# Side-chain changes in a minibinder against an Actinokineospora universal stress protein

The surface this binder covers consists of an exposed β-strand near the target's C-terminus, the face of a neighbouring helix, and the loops around them. The target is a universal stress protein from Actinokineospora, possibly a single domain of it, and the binder is a 64-residue miniprotein. All structures and binding outcomes here come from computational prediction, with nothing measured at the bench.

Target sequence: MKDGLAVIVVGVDGSQASLNAFAWSAGMARRENARLVLVYVEPLANPAYWTGVGVAGAREAAVAYVDELHLDGTRYLDPIGVPWEVVHISGDPARGIEAAAEQVGADCIVVGRSRHGRVTRNLISDAARPVVVVP

Starting binder sequence: MKLVIYLEKDSDTPEVTKLVSEIIKKAKELAKEKGKEIYKPVSAPEGETLVEALEEALAYLKSL

The predicted pose of the binder on its target:
Amino acid sequence: MKDGLAVIVVGVDGSQASLNAFAWSAGMARRENARLVLVYVEPLANPAYWTGVGVAGAREAAVAYVDELHLDGTRYLDPIGVPWEVVHISGDPARGIEAAAEQVGADCIVVGRSRHGRVTRNLISDAARPVVVVP
Amino acid sequence: MKLVIYLEKDSDTPEVTKLVSEIIKKAKELAKEKGKEIYKPVSAPEGETLVEALEEALAYLKSL
């Protein structure tokens, strides 16, 4: 669909809401023949930063989560013919998701409704493209 | 552009997906045409289905 919906960004962070967003966006990507870009923004202000061991553990957990995302792509997206990639960056989640969306030329951003609402509000405030919020 | 679509549980259906896609495609056209600033939060109010809300949003965008 050259002139339609071709690229979907989904923000993922391991929460149930982000899993719901992933599932919904996979369905839309399949139906629209779009590719799906999974964006994980590793937060700079990780509570684990209070200890040096905690910082190393937080980085290890982030790397493990990215590995899980690649497994999810292989397990759930390959069988339905949805092309995909994982983007892993560090920073503010809302700014990171928007920056990744700009870099890949996303037609829309799909996110889960977060428990705190701050990332969703900030993303919507700065969005340059449509945002879909999945409960 | 601040077009935001708030989905509901169990909205992964062909009907909802198609409407969301048409809304996004129309928003993309409007952004190309004039770089229009669009502010449209889309959600189903009490007494209205998500599909009805999406149809209203699409009609609104087409009227621009």

In the starting model, the binder's first strand pairs with the target's strand: Leu3, Ile5 and Leu7 make backbone hydrogen bonds to target Val131 and Val133. The binder's first helix runs past target Trp24, Met28, Arg31 and Glu32, then reaches the loops bearing Gly4, Leu5 and Asp107.

Each candidate adds substitutions to the working design, meaning the best one so far, and is compared with it.

## K25D

With K25D, predicted affinity stays about the same. The binder's helical Lys25 packs against target Gly4 and Leu5 and forms a salt bridge with Glu32. Aspartate gives up the bridge and the Leu5 contact but hydrogen-bonds to the Gly4 backbone, while binder Val20 picks up target Met28.

Reversing the charge costs nothing evident, so the salt bridge seems dispensable, or at least replaceable. The working design keeps its lysine.

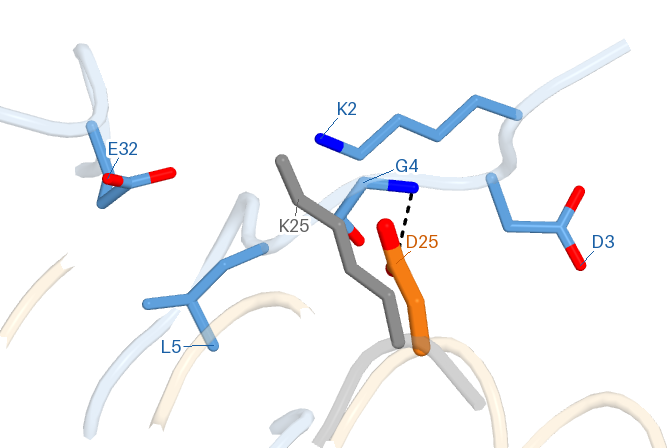
K25D near target Gly4, Leu5 and Glu32, with the old side chain in gray, the new one in orange and target residues in blue. These views use one predicted model apiece and draw its polar contacts as dashes; a bond that most other predictions lack is treated as absent in the text.

## I5M

I5M leaves predicted affinity essentially unchanged. In the binder's strand, methionine makes the same backbone hydrogen bonds to target Val131 and Val133 as isoleucine. Those bonds involve no side-chain atoms, which probably explains why another aliphatic residue of similar size is tolerated. Ile5 stays.

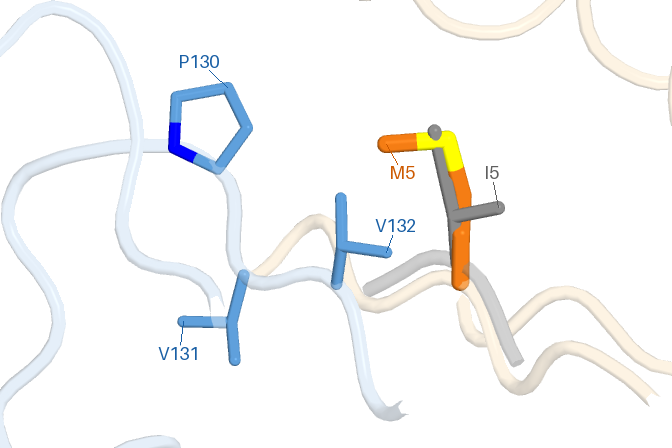
I5M beside target Pro130, Val131 and Val132.

## M1L and K2R

Predicted affinity falls when M1L and K2R are made together. At the binder's N-terminus, Met1 rests on target Arg129 and Pro130, whereas the shorter, branched leucine reaches only Pro130. Arginine at the start of the binder's strand preserves Lys2's hydrogen bond to the backbone of target Ser125.

The lost packing is a possible cause, but the two substitutions cannot be separated here. Neither is kept.

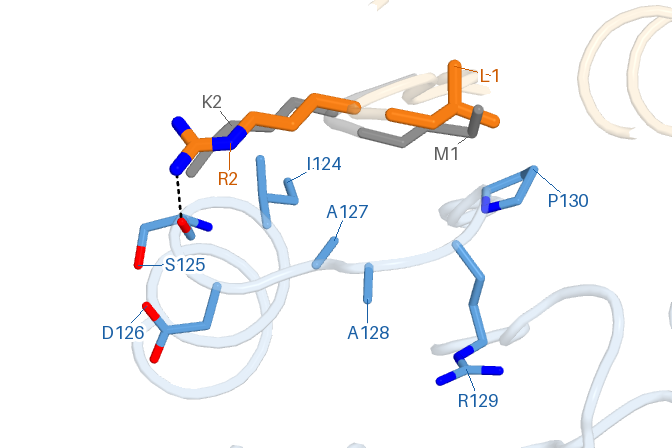
M1L and K2R alongside target Ser125, Arg129 and Pro130.

## L7I and T13Q

The combination of L7I and T13Q lowers predicted affinity. Binder Leu7, just past the end of the strand, packs against target Trp24 and Val132 and makes a backbone hydrogen bond to Val133. Isoleucine retains all of this and adds Val134, but binder Asp12 loses its contact with Trp24. Binder loop position 13 only grazes target Arg31 as either threonine or glutamine.

Isoleucine branches closer to the backbone than leucine and may fit the site less comfortably, though T13Q could share the responsibility. Both are dropped.

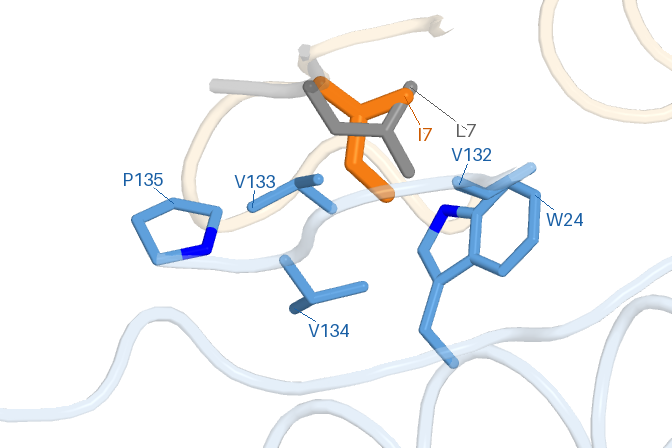
L7I among target Trp24, Val132, Val133 and Val134.

## L3F and P14Y

L3F with P14Y brings a fall in predicted affinity. In the binder's strand, phenylalanine does what Leu3 does, lying against target Pro130 and bonding through its backbone to Val131. Early in the binder's helix, tyrosine takes over Pro14's contact with target Arg31, and the salt bridge from binder Asp12 to that arginine disappears.

Neither ring finds a new partner, and removing a proline may loosen the start of the helix, but the contacts do not establish a cause. The working design is unchanged.

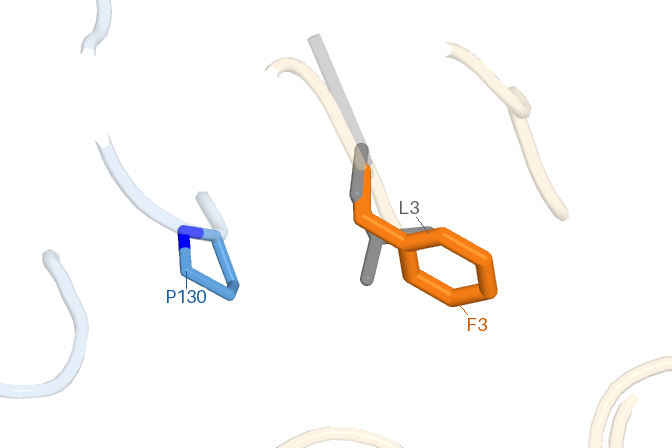
L3F next to target Pro130.

## I24Y and K25H

For the candidate carrying I24Y and K25H, predicted affinity goes down. The binder's helical Ile24 nestles among target Leu5, Cys108 and Pro130. Tyrosine keeps Leu5 and Pro130 but trades Cys108 for Asp107, to which it hydrogen-bonds. Histidine at binder position 25 touches only target Gly4.

Nearby, binder Thr17 and Val20 gain packing on target Trp24 and Met28, respectively. Binder Ser21 stops packing on Glu32, however, and the hydrogen bonds from binder Thr17 to Arg31 and binder Lys28 to Gly4 are lost. Since K25D tolerates losing the Glu32 salt bridge, a bulky tyrosine in a compact nonpolar site is the likelier, though unproven, problem. The pair is set aside.

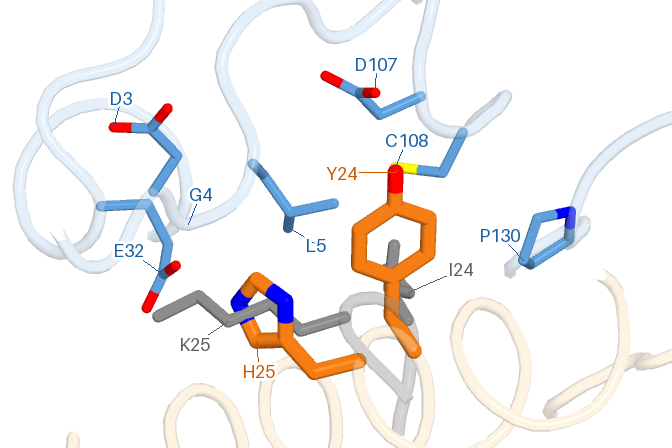
I24Y and K25H with target Gly4, Leu5, Asp107, Cys108 and Pro130.

## K2R and L7F

Predicted affinity falls sharply with K2R and L7F. Binder Arg2 now leans on target Ser125 without Lys2's hydrogen bond. Binder Phe7 keeps the leucine's contacts and spreads onto target Val134 and Pro135, while binder Lys9 loses its hold on Pro135.

The ring touches more of the target, yet it may be crowding the binder's adjoining loop. K2R appears in an earlier decline too and could contribute. Neither is carried forward.

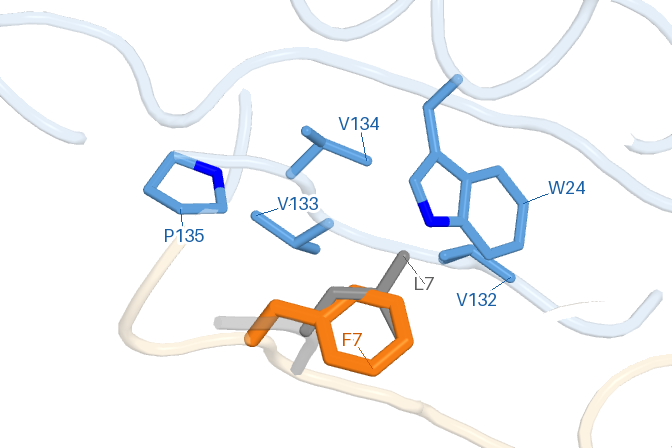
L7F against target Trp24, Val132, Val134 and Pro135.

## K28M

K28M makes no appreciable difference to predicted affinity. The binder's helical Lys28 forms a salt bridge with target Asp107 and a hydrogen bond to the Gly4 backbone, whereas methionine simply packs against Asp107. Charged contacts at the rim of an interface compete with water, so these may be worth little. Lys28 remains for now.

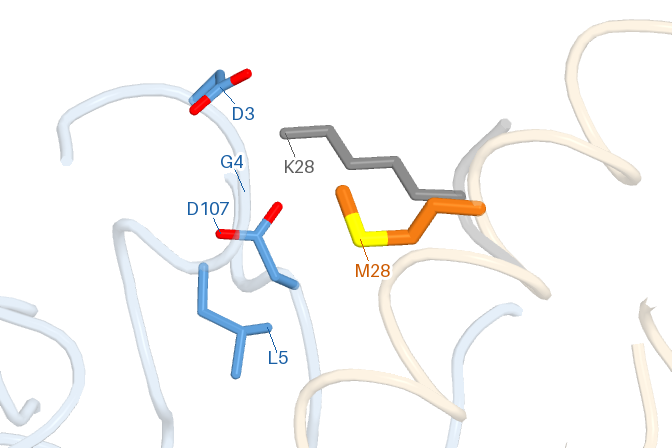
K28M near target Gly4 and Asp107.

## L7W

On its own, L7W causes a steep fall in predicted affinity. Like phenylalanine, tryptophan at binder position 7 covers target Trp24, Val132, Val134 and Pro135, but it also forfeits the backbone hydrogen bond to Val133.

The binder's following loop is disturbed as well: Lys9 leaves target Pro135, Ser11 loses its backbone hydrogen bond to Trp24, and Asp12 parts from Arg31. A new salt bridge between binder Glu8 and target Arg113 does not compensate. The large ring appears to pry open the end of the strand pairing, and Leu7 is retained.

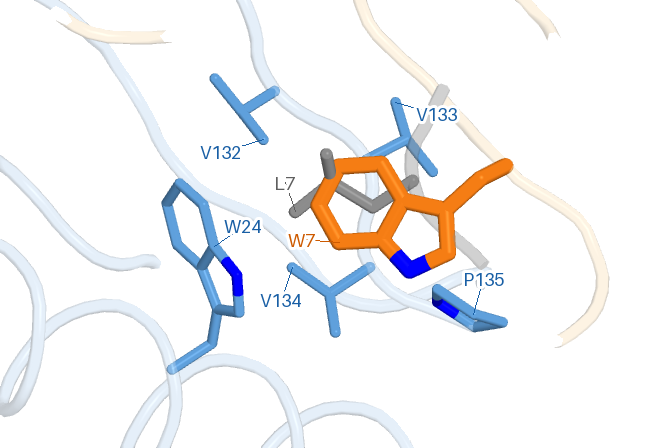
L7W beside target Trp24, Val132, Val133, Val134 and Pro135.

## L3D and S21N

Together, L3D and S21N reduce predicted affinity. Aspartate preserves binder Leu3's contacts, but puts a charge against the nonpolar ring of target Pro130. In the binder's helix, asparagine keeps Ser21's packing and hydrogen bond with target Glu32, and adds packing and a hydrogen bond at Leu5.

Binder Asp12 gains a backbone hydrogen bond to target Arg31 and binder Val20 meets Met28, while binder Lys25 loses its bridge to Glu32. The cost of stripping water from the new polar groups may outweigh these gains, though neither substitution is tested alone. Both are discarded.

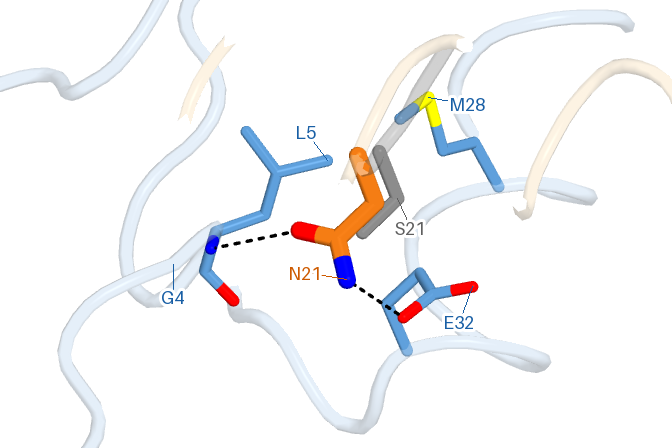
S21N among target Gly4, Leu5, Met28 and Glu32.

## I24R and A27E

I24R plus A27E sends predicted affinity far down. The model cannot place this binder reliably, so there are no new contacts to interpret. In the working design, binder Ile24 fills the patch formed by target Leu5, Cys108 and Pro130, and binder Ala27, a helical turn away, just brushes Pro130.

Introducing charges at this largely nonpolar spot is a plausible cause. The working design stands.

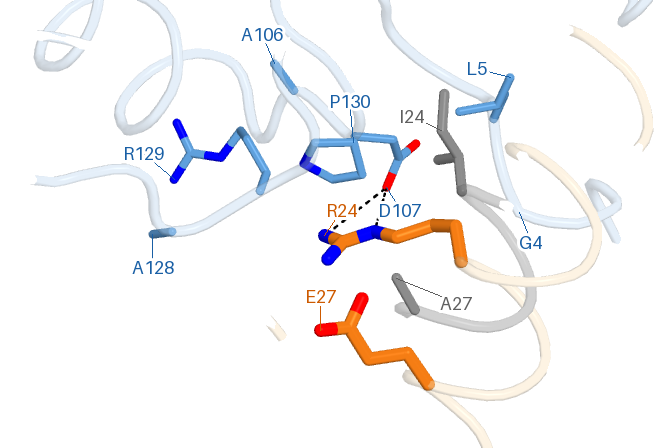
I24R and A27E with target Leu5, Asp107, Arg129 and Pro130.

## S21A and K25M

Predicted affinity rises with S21A and K25M. Binder Ala21 still packs on target Glu32, without serine's hydrogen bond. Binder Met25 keeps lysine's packing on target Gly4 and Leu5, without its salt bridge. Elsewhere on the binder's helix, Thr17 shifts its packing from target Arg31 to Trp24, Val20 gains Met28, and Lys28 lets go of Gly4.

Alanine favors helices, and both new side chains are easier to bury than those they replace, which may suit the surface around target Leu5 and Met28. The credit belongs to the pair, and this candidate becomes the working design.

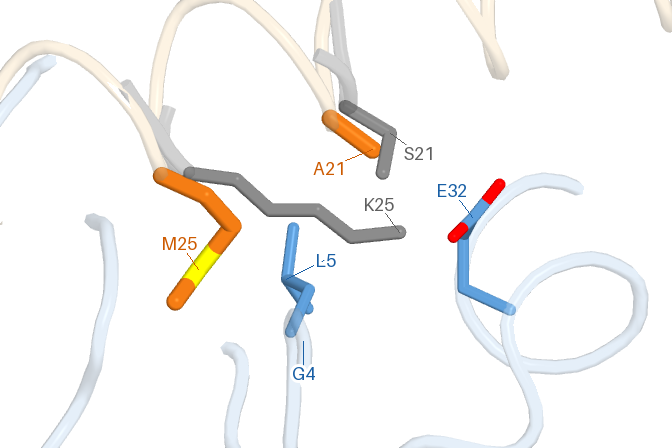
S21A and K25M facing target Gly4, Leu5 and Glu32.

## I5Y and P14S

A large fall in predicted affinity follows I5Y and P14S. Tyrosine maintains the binder strand's backbone bonds to target Val131 and Val133 and adds packing on Val132. Serine at binder position 14 makes only glancing contact with target Arg31, against which proline sits firmly.

The contacts hardly account for so large a decline. Tyrosine may be too bulky where methionine fits, or the helix may need its proline, as the P14Y candidate also hints. Neither substitution is adopted.

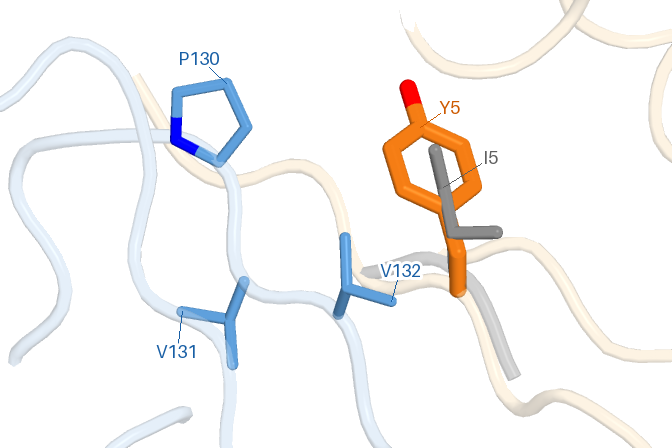
I5Y next to target Pro130, Val131 and Val132.

## E22Q

Predicted affinity holds steady with E22Q. This position in the binder's helix makes no consistent contact with the target as glutamate or glutamine, so removing its charge presumably has little to act on. Glu22 stays.

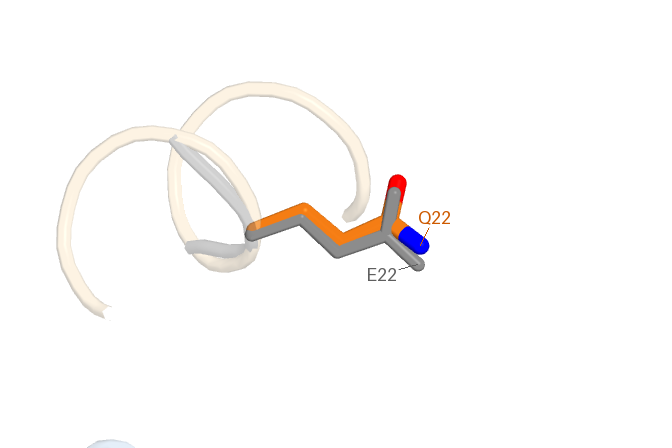
E22Q, with no target residue close enough to be drawn.

## T17F and K28H

With T17F and K28H, predicted affinity climbs. Binder Thr17 touches target Trp24 and Met28, while phenylalanine extends across Gly27 and Arg31 as well. Glycine has no side chain, so it probably leaves a hollow in the target helix that a flat ring can occupy.

Binder His28 replaces lysine's salt bridge to target Asp107 with packing and a hydrogen bond to that residue's backbone. Binder Asp12 loses both Trp24 and its Arg31 salt bridge, suggesting those contacts are not essential. The ring is an appealing explanation for the gain, but histidine may contribute too. Both enter the working design.

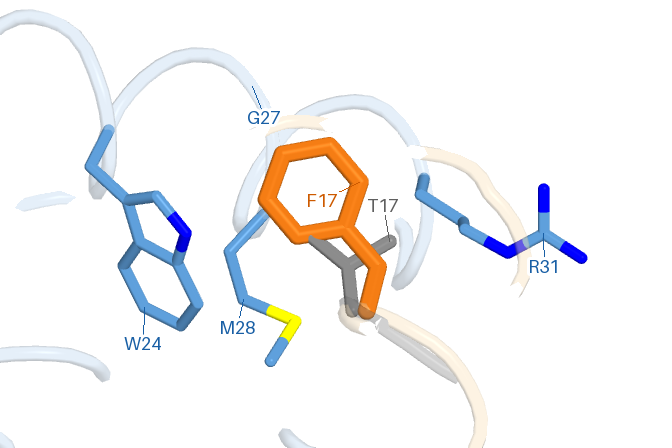
T17F against target Trp24, Gly27, Met28 and Arg31.

## A31K

A31K raises predicted affinity. Neither alanine nor lysine at this position in the binder's helix makes a lasting contact with the target, so the contacts do not explain the result. An effect on the helix itself, or a longer-range attraction to acidic target residues, is conceivable. The substitution is kept.

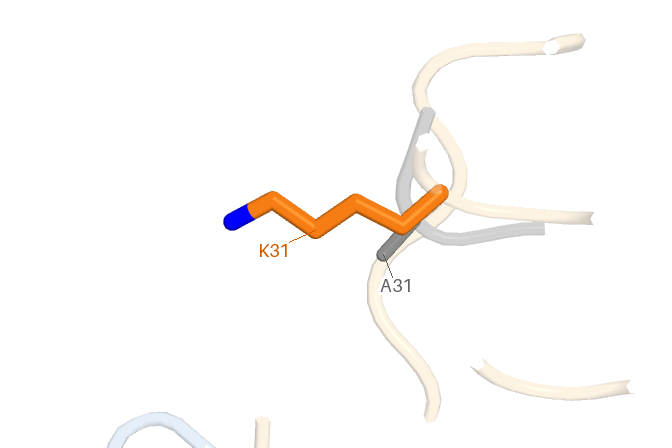
A31K, with no target residue near enough to be shown.

## The resulting design

The best design overall carries T17F, S21A, K25M, K28H and A31K. Its predicted affinity is far above that of the starting binder, and its interface is modelled with confidence.

Final binder sequence: MKLVIYLEKDSDTPEVFKLVAEIIMKAHELKKEKGKEIYKPVSAPEGETLVEALEEALAYLKSL

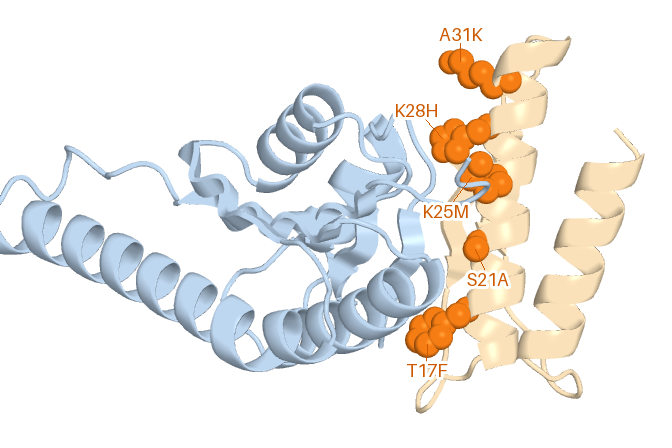
The whole final complex, with the target in pale blue, the binder in pale orange and the side chains that differ from the start as orange spheres.

## What this target wants from a binder

The predictions favor an intact strand pairing, with binder positions 3, 5 and 7 bonded through their backbones to target Val131 and Val133. Medium-sized aliphatic side chains suit this strand: leucine at 3, isoleucine or methionine at 5, and above all leucine at 7, against target Trp24 and Val132. Binder Met1 and Lys2 secure the N-terminal end at target Pro130 and Ser125.

Along the binder's helix, the predictions favor a mostly nonpolar face. That means phenylalanine at 17 over target Trp24, Gly27, Met28 and Arg31, valine at 20 against Trp24 and Met28, and alanine at 21 with methionine at 25 around Leu5. Isoleucine at 24 fills the Leu5, Cys108 and Pro130 patch. Binder position 28, beside target Asp107, is more permissive and ends up as histidine, while lysine at 31 helps for reasons the contacts do not reveal.

The clearest thing to avoid is a large ring at binder position 7. On weaker evidence from paired substitutions, the predictions also disfavor charged or aromatic residues at 3 and 24, tyrosine at 5, arginine at 2 and replacement of Pro14. The salt bridges to target Arg31, Glu32 and Asp107 need not be protected, since each is given up in a candidate whose predicted affinity rises.